Fitting a nanobody to a Bradyrhizobium protease domain

The site on this target, a ubiquitin-like protease family domain from Bradyrhizobium, poses a mixed chemical problem. It consists mostly of loops, where greasy side chains lie among amides and charges of both signs. A binder has to cover the greasy parts while replacing the water it strips from the polar ones.

Target sequence: MADFLFLPVNDASATDLNRRGSHWSFLLVDRRVRGRLVAYHYDSVLGYNDRFAATIAERVGANLQDAPISQQRNEYDCGVFVVDGTRALVSRLAAGPQPDLNLRNLVVDRRAL

Starting nanobody (VHH): QVQLQESGGGLEQPGGSLRLSCATSGVTFSRSRLGWYRQAPGKQRELVATFVNEYPIKYADFVEGRFTISRDNAKNTVYLQMNGLRPEDTAVYYCHALTLPDDGFRKLHYWGQGTQVTVSS

Residues are numbered sequentially along each chain, not by an antibody scheme. All structures and outcomes here are computed: a model's prediction judges each design, and nothing is measured. Each design makes its swaps in the running best, initially the starting nanobody.

Problem: Is the F105Y+K107N design predicted to outperform the running best?

Solution: No, it underperforms badly. In the binder's CDR3, Phe105 nestles among the target's Tyr40, Gln65 to Pro68, Leu101 and Asn102. Nearby Lys107 lies against target Leu46, forms salt bridges with Asp50 and Asp66, and makes a backbone hydrogen bond to Asp66. The swaps add a hydroxyl to the ring and remove the charge, and the model cannot place the variant reliably. Either could be responsible.

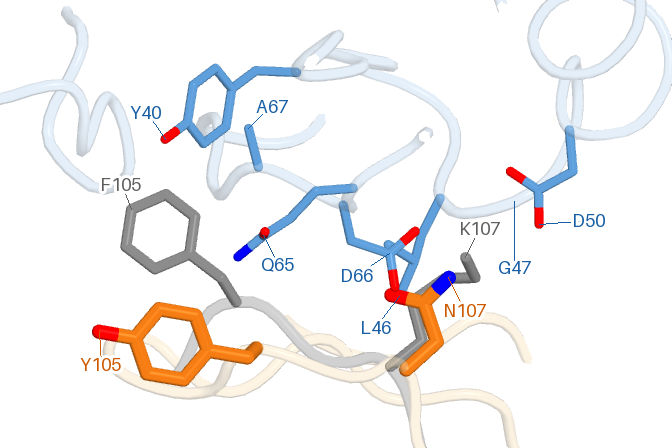
F105Y+K107N laid onto the earlier pose near target Tyr40, Asp50 and Asp66, with old side chains gray, new ones orange and target residues blue. In every panel, a dashed line is a polar contact in that particular model; a bond that most other predictions lack is treated as absent in the text.

Problem: My colleague expects S30D+P56E to weaken binding. Does the prediction agree?

Solution: Yes, it shows a large loss. Binder Ser30 in CDR1 only grazes target Gln71 and Arg73, and Pro56 in CDR2 grazes Glu75. No trustworthy pose emerges afterwards. Glu56 might repel target Glu75, or losing proline might loosen the loop, but the swaps are not separated.

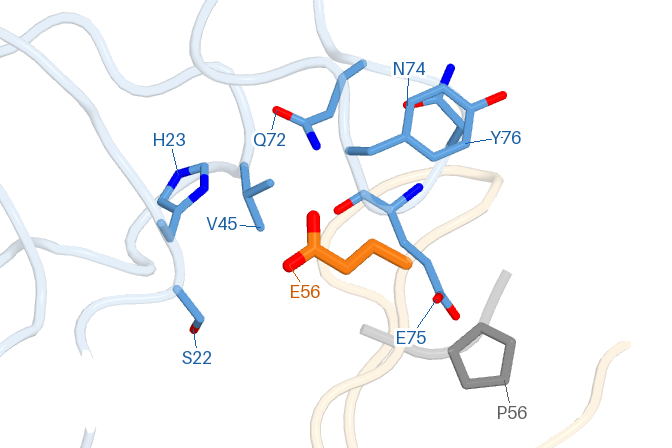
P56E laid onto the earlier pose, near target Gln72, Asn74 and Glu75.

Problem: What does F105I do to predicted affinity?

Solution: It lowers it, and the binding mode becomes uncertain. Isoleucine is still hydrophobic, but smaller and branched. It probably cannot fill the space that the binder's flat ring occupies between target Tyr40, Pro68 and Leu101.

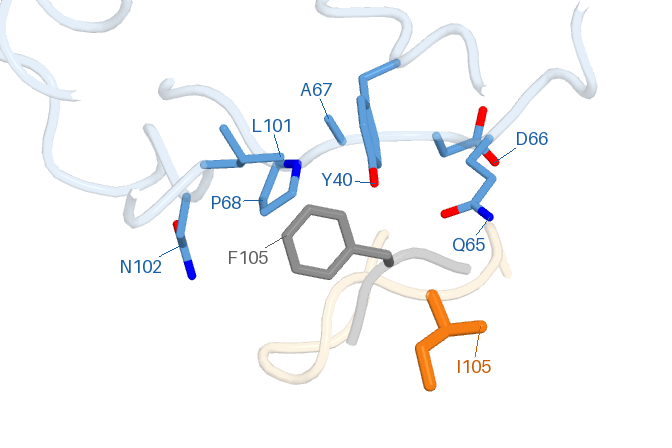
F105I with target Tyr40, Pro68 and Leu101.

Problem: Is D102T+K107H worth pursuing for binding?

Solution: No, it is predicted to bind worse, with no dependable pose. Binder Asp102 in CDR3 has a backbone hydrogen bond to target Arg104, which threonine could in principle keep. Histidine is shorter than lysine and mostly neutral, so it seems a poor partner for target Asp50 and Asp66, though this pair cannot assign blame.

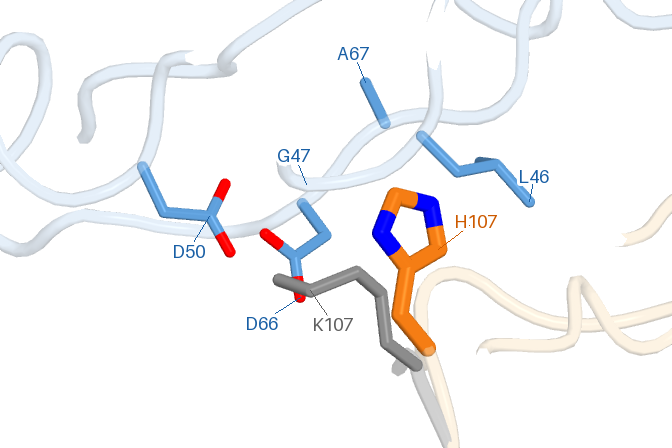
K107H with target Leu46, Asp50 and Asp66.

Problem: Does L98R hurt or help modelled binding?

Solution: It hurts greatly, and the model finds no convincing complex. Binder Leu98 in CDR3 rests on target Leu46, as does binder Leu100. Arginine likely disrupts this greasy cluster by bringing in a charge that is costly to bury.

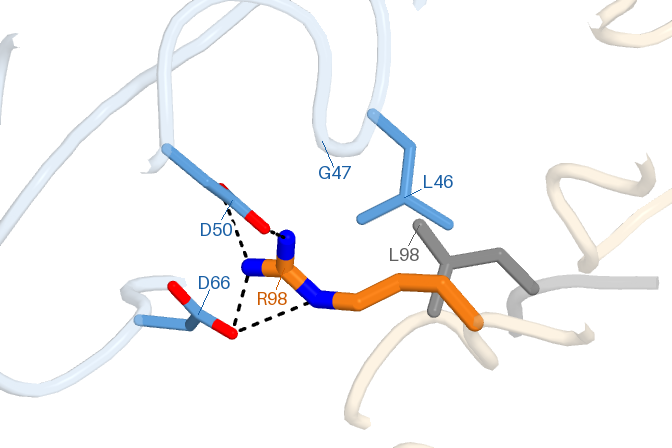
L98R with target Leu46, Gly47, Asp50 and Asp66.

Problem: How does K107R affect predicted binding strength?

Solution: Strength decreases, and the pose is no longer secure. The positive charge survives, so charge alone appears insufficient. Lysine's compact tip may fit between target Asp50 and Asp66 in a way that arginine's broad, flat group cannot.

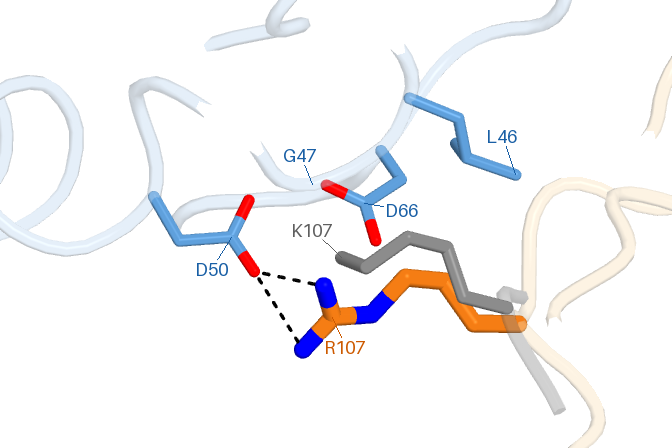
K107R with target Leu46, Asp50 and Asp66.

Problem: Does K107I outperform the running best in the model?

Solution: No, it falls far behind and cannot be positioned with confidence. Isoleucine could offer target Leu46 a greasy surface, but has no way to form salt bridges. Leaving both target aspartates unpaired is the likely cost.

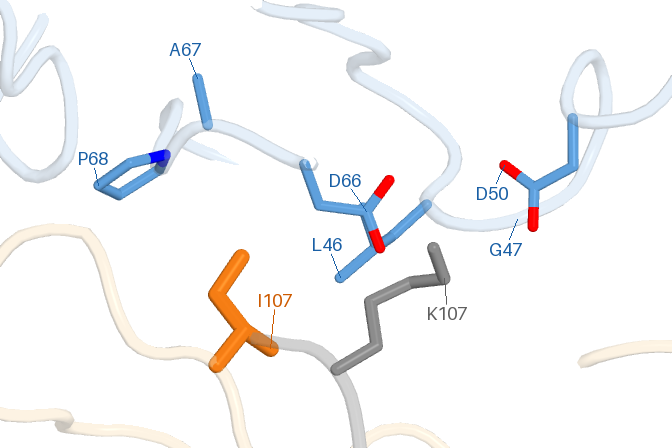
K107I with target Leu46, Asp50, Asp66 and Pro68.

Problem: Is my colleague right to expect poorer binding from R33K?

Solution: Yes, predicted binding is weaker. Binder Arg33 in CDR1 leans on target Leu46 and hydrogen-bonds to its backbone, whereas the lysine variant has no settled pose. With the charge unchanged, arginine's reach and spread of hydrogen-bond donors seem to matter.

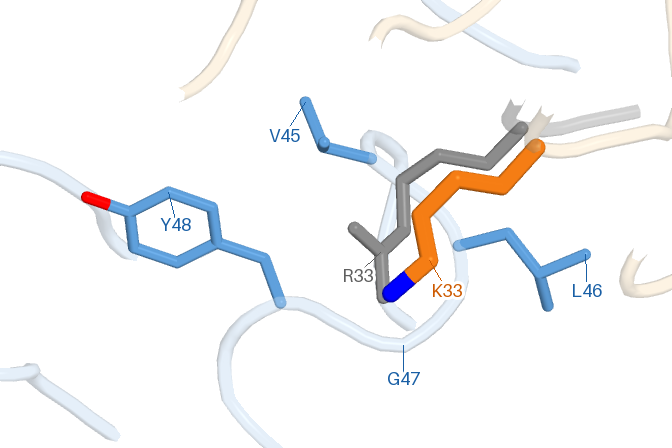
R33K with target Val45, Leu46 and Tyr48.

Problem: What happens to computed affinity with I57V?

Solution: It rises, and this design becomes the running best. In CDR2, valine touches target Val45 and Tyr48 just as isoleucine does, with one carbon fewer. Binder Val52 gains contact with target Gln72, perhaps because the loop settles differently. However, binder Asp102 loses its hydrogen bond to target Arg104, and the framework's Arg71 nears the like-charged target Arg73, so the contacts only partly explain the gain.

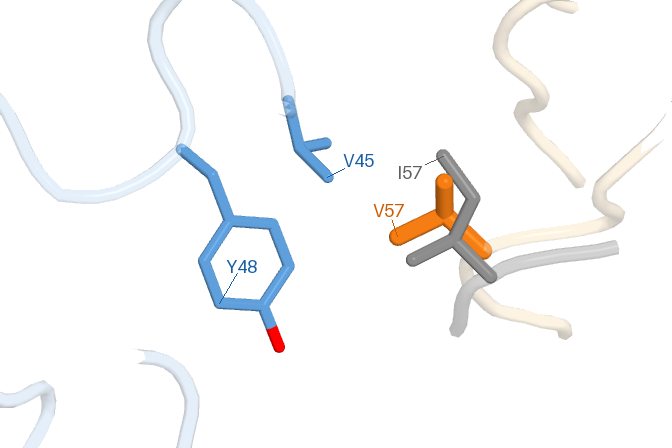
I57V with target Val45 and Tyr48.

Problem: With Val57 in place, is K107H alone worth pursuing?

Solution: No, its predicted binding is far worse and its placement unreliable. Lys107 in the running best touches target Leu46 and Gly47 and still bridges Asp50 and Asp66. Histidine is damaging here without D102T, plausibly because it lacks both the length and the steady charge.

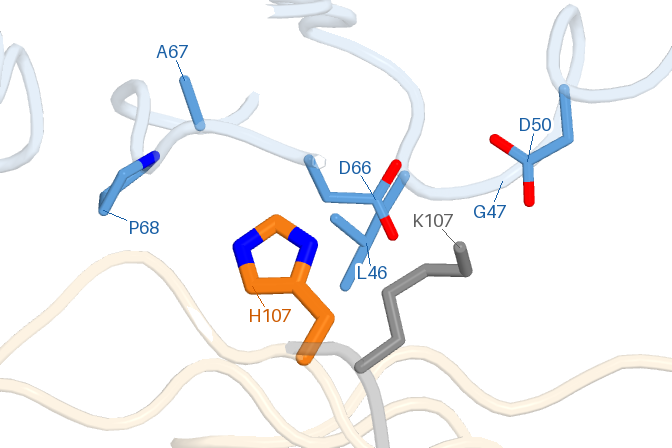
K107H with target Gly47, Asp50 and Asp66.

Problem: Would V57R be expected to hurt or help binding?

Solution: It hurts considerably. Valine's contacts with target Val45 and Tyr48 vanish, and arginine finds no lasting partner. CDR2 rearranges: binder Val52 and Tyr55 leave target Gln72, and Asn53 loses a hydrogen bond to the backbone of target Gln71. New contacts, from binder Val52 to target Tyr48 and binder Asn53 to target Gln72, do not compensate. A long, charged side chain apparently misfits this hydrophobic spot.

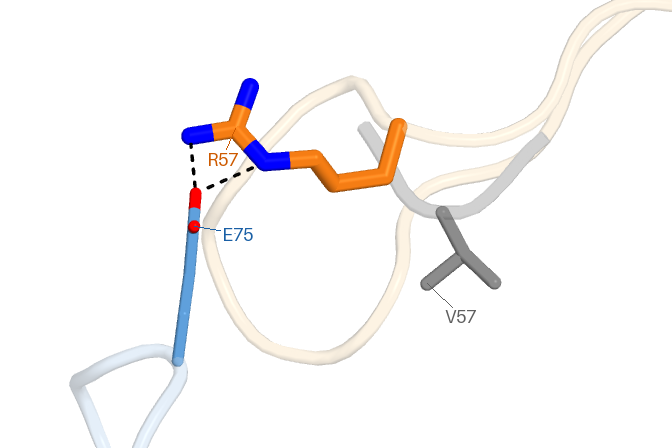
V57R near target Glu75, with the old binder laid onto the new pose.

Problem: What is the predicted impact of F105I now that the binder carries Val57?

Solution: Binding strength drops sharply, again without a credible pose. Phe105 here covers target Tyr40 and Gln65 to Pro68, with a backbone hydrogen bond to Gln65. Losses in both backgrounds suggest that this patch needs the ring's shape as well as its greasiness.

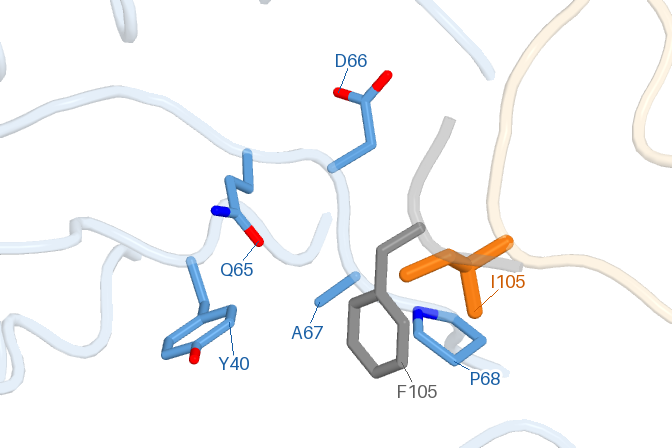
F105I with target Tyr40, Gln65 and Pro68.

Problem: Is Y55R computed to bind better than the running best?

Solution: No, it does much worse. Binder Tyr55 in CDR2 lies along target Gln72, Arg73, Asn74 and Glu75, while arginine merely brushes Arg73 and Asn74. Binder Val52 also loses target Val45 and Gln72, and Asn53 its bond to target Gln71. The ring probably steadies the whole loop, and repulsion from target Arg73 may add to the loss.

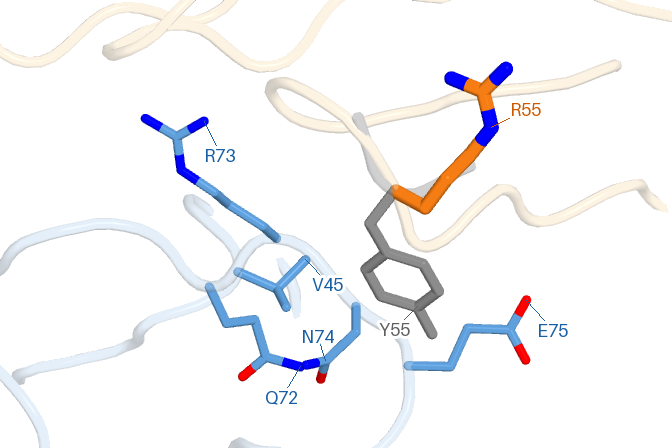
Y55R with target Gln72, Arg73, Asn74 and Glu75.

Problem: A colleague suspects that Y55D binds more poorly. Does the model concur?

Solution: Yes, by a wide margin, and it yields no firm pose. Aspartate might pair with target Arg73, but it is short and could repel Glu75. Since both charges fare badly, losing tyrosine's broad surface is the simplest explanation.

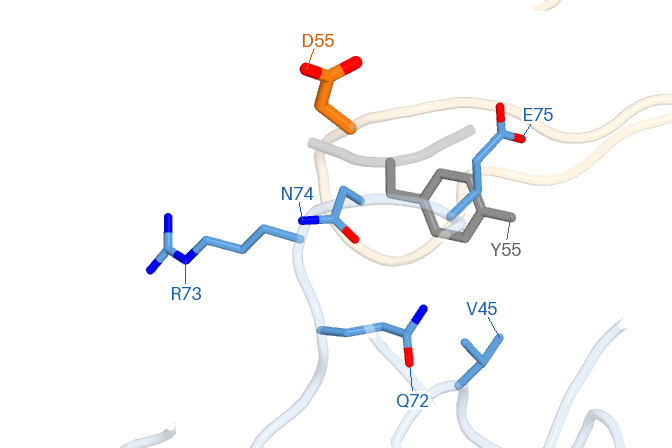
Y55D with target Val45, Arg73 and Glu75.

Problem: What does R33N do to expected affinity?

Solution: It lowers it steeply, leaving the pose unresolved. Asparagine can donate hydrogen bonds, but is probably too short to reach the backbone of target Leu46 as binder Arg33 does. As with lysine, sharing just one of arginine's features seems inadequate.

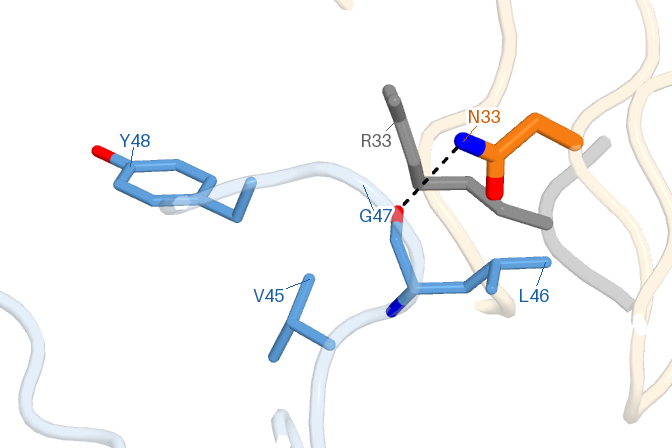
R33N with target Val45, Leu46 and Gly47.

Problem: Is S30D+S32N worth pursuing for binding?

Solution: Yes, it is predicted to bind better and becomes the running best. Both CDR1 positions stay peripheral: Asp30 skims target Arg73 as well as Gln71, and Asn32 skims target Gln71 as well as Leu46. Binder Tyr55 gains target Val45, binder Leu100 gains target Asp66, and binder Arg71 no longer crowds target Arg73. The added negative charge may suit that arginine, but neither swap can be credited alone. The result also hints that P56E caused the earlier loss with S30D, although the backgrounds differ.

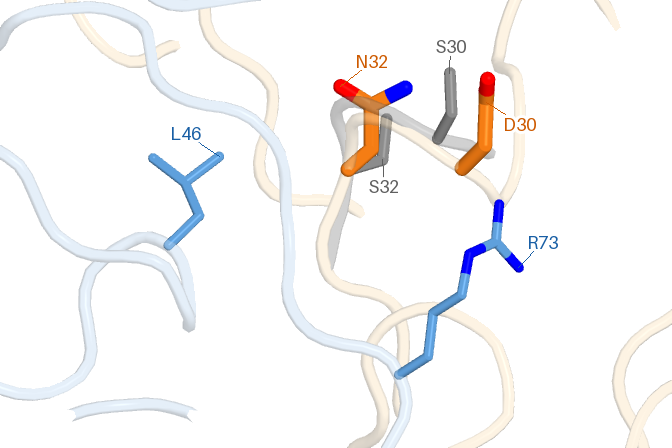
S30D+S32N with target Leu46 and Arg73.

Problem: Does L108Y hurt or help predicted binding?

Solution: It helps, and the swap is kept. Neither leucine nor tyrosine at this CDR3 position stays in contact with the target, so the effect is presumably indirect. Binder Phe105 regains target Leu101, Asn102 and its backbone hydrogen bond to Gln65, while binder Leu100 loses target Asp66 and Ala67. Tyrosine may shift the loop so that Phe105 sits better.

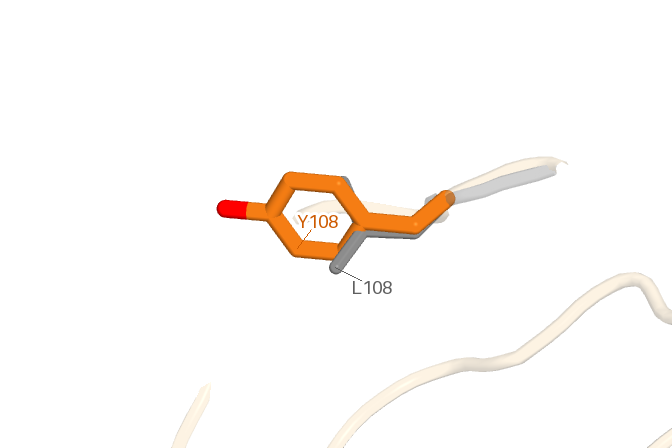
L108Y, with no target residue close enough to be drawn.

The best design overall carries S30D+S32N+I57V+L108Y. It is predicted to bind far better than the start, with a confidently modelled interface.

Final sequence: QVQLQESGGGLEQPGGSLRLSCATSGVTFDRNRLGWYRQAPGKQRELVATFVNEYPVKYADFVEGRFTISRDNAKNTVYLQMNGLRPEDTAVYYCHALTLPDDGFRKYHYWGQGTQVTVSS

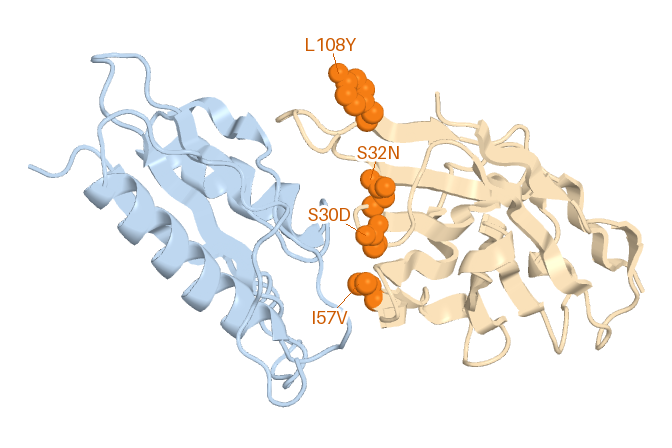
The final complex, with the target pale blue, the binder pale orange and the side chains that differ from the start as orange spheres.

The predictions favor a binder that surrounds target Leu46, with leucines at 98 and 100 against its side chain and Arg33 reaching its backbone. They favor lysine specifically at 107, bridging target Asp50 and Asp66, and phenylalanine at 105, among target Tyr40, Pro68 and Leu101. In CDR2 they favor Tyr55's ring along target Gln72 to Glu75, supported by Asn53's hydrogen bonds to that loop's backbone, and a small hydrophobic residue at 57 against target Val45 and Tyr48.

They disfavor charges in place of the binder's packing residues at 55, 57 and 98, a branched substitute for the ring at 105, and even like-charge swaps at 33 and 107. The modelled gains come from leaving those anchors intact, trimming position 57, and adjusting residues at or beyond the interface's edge.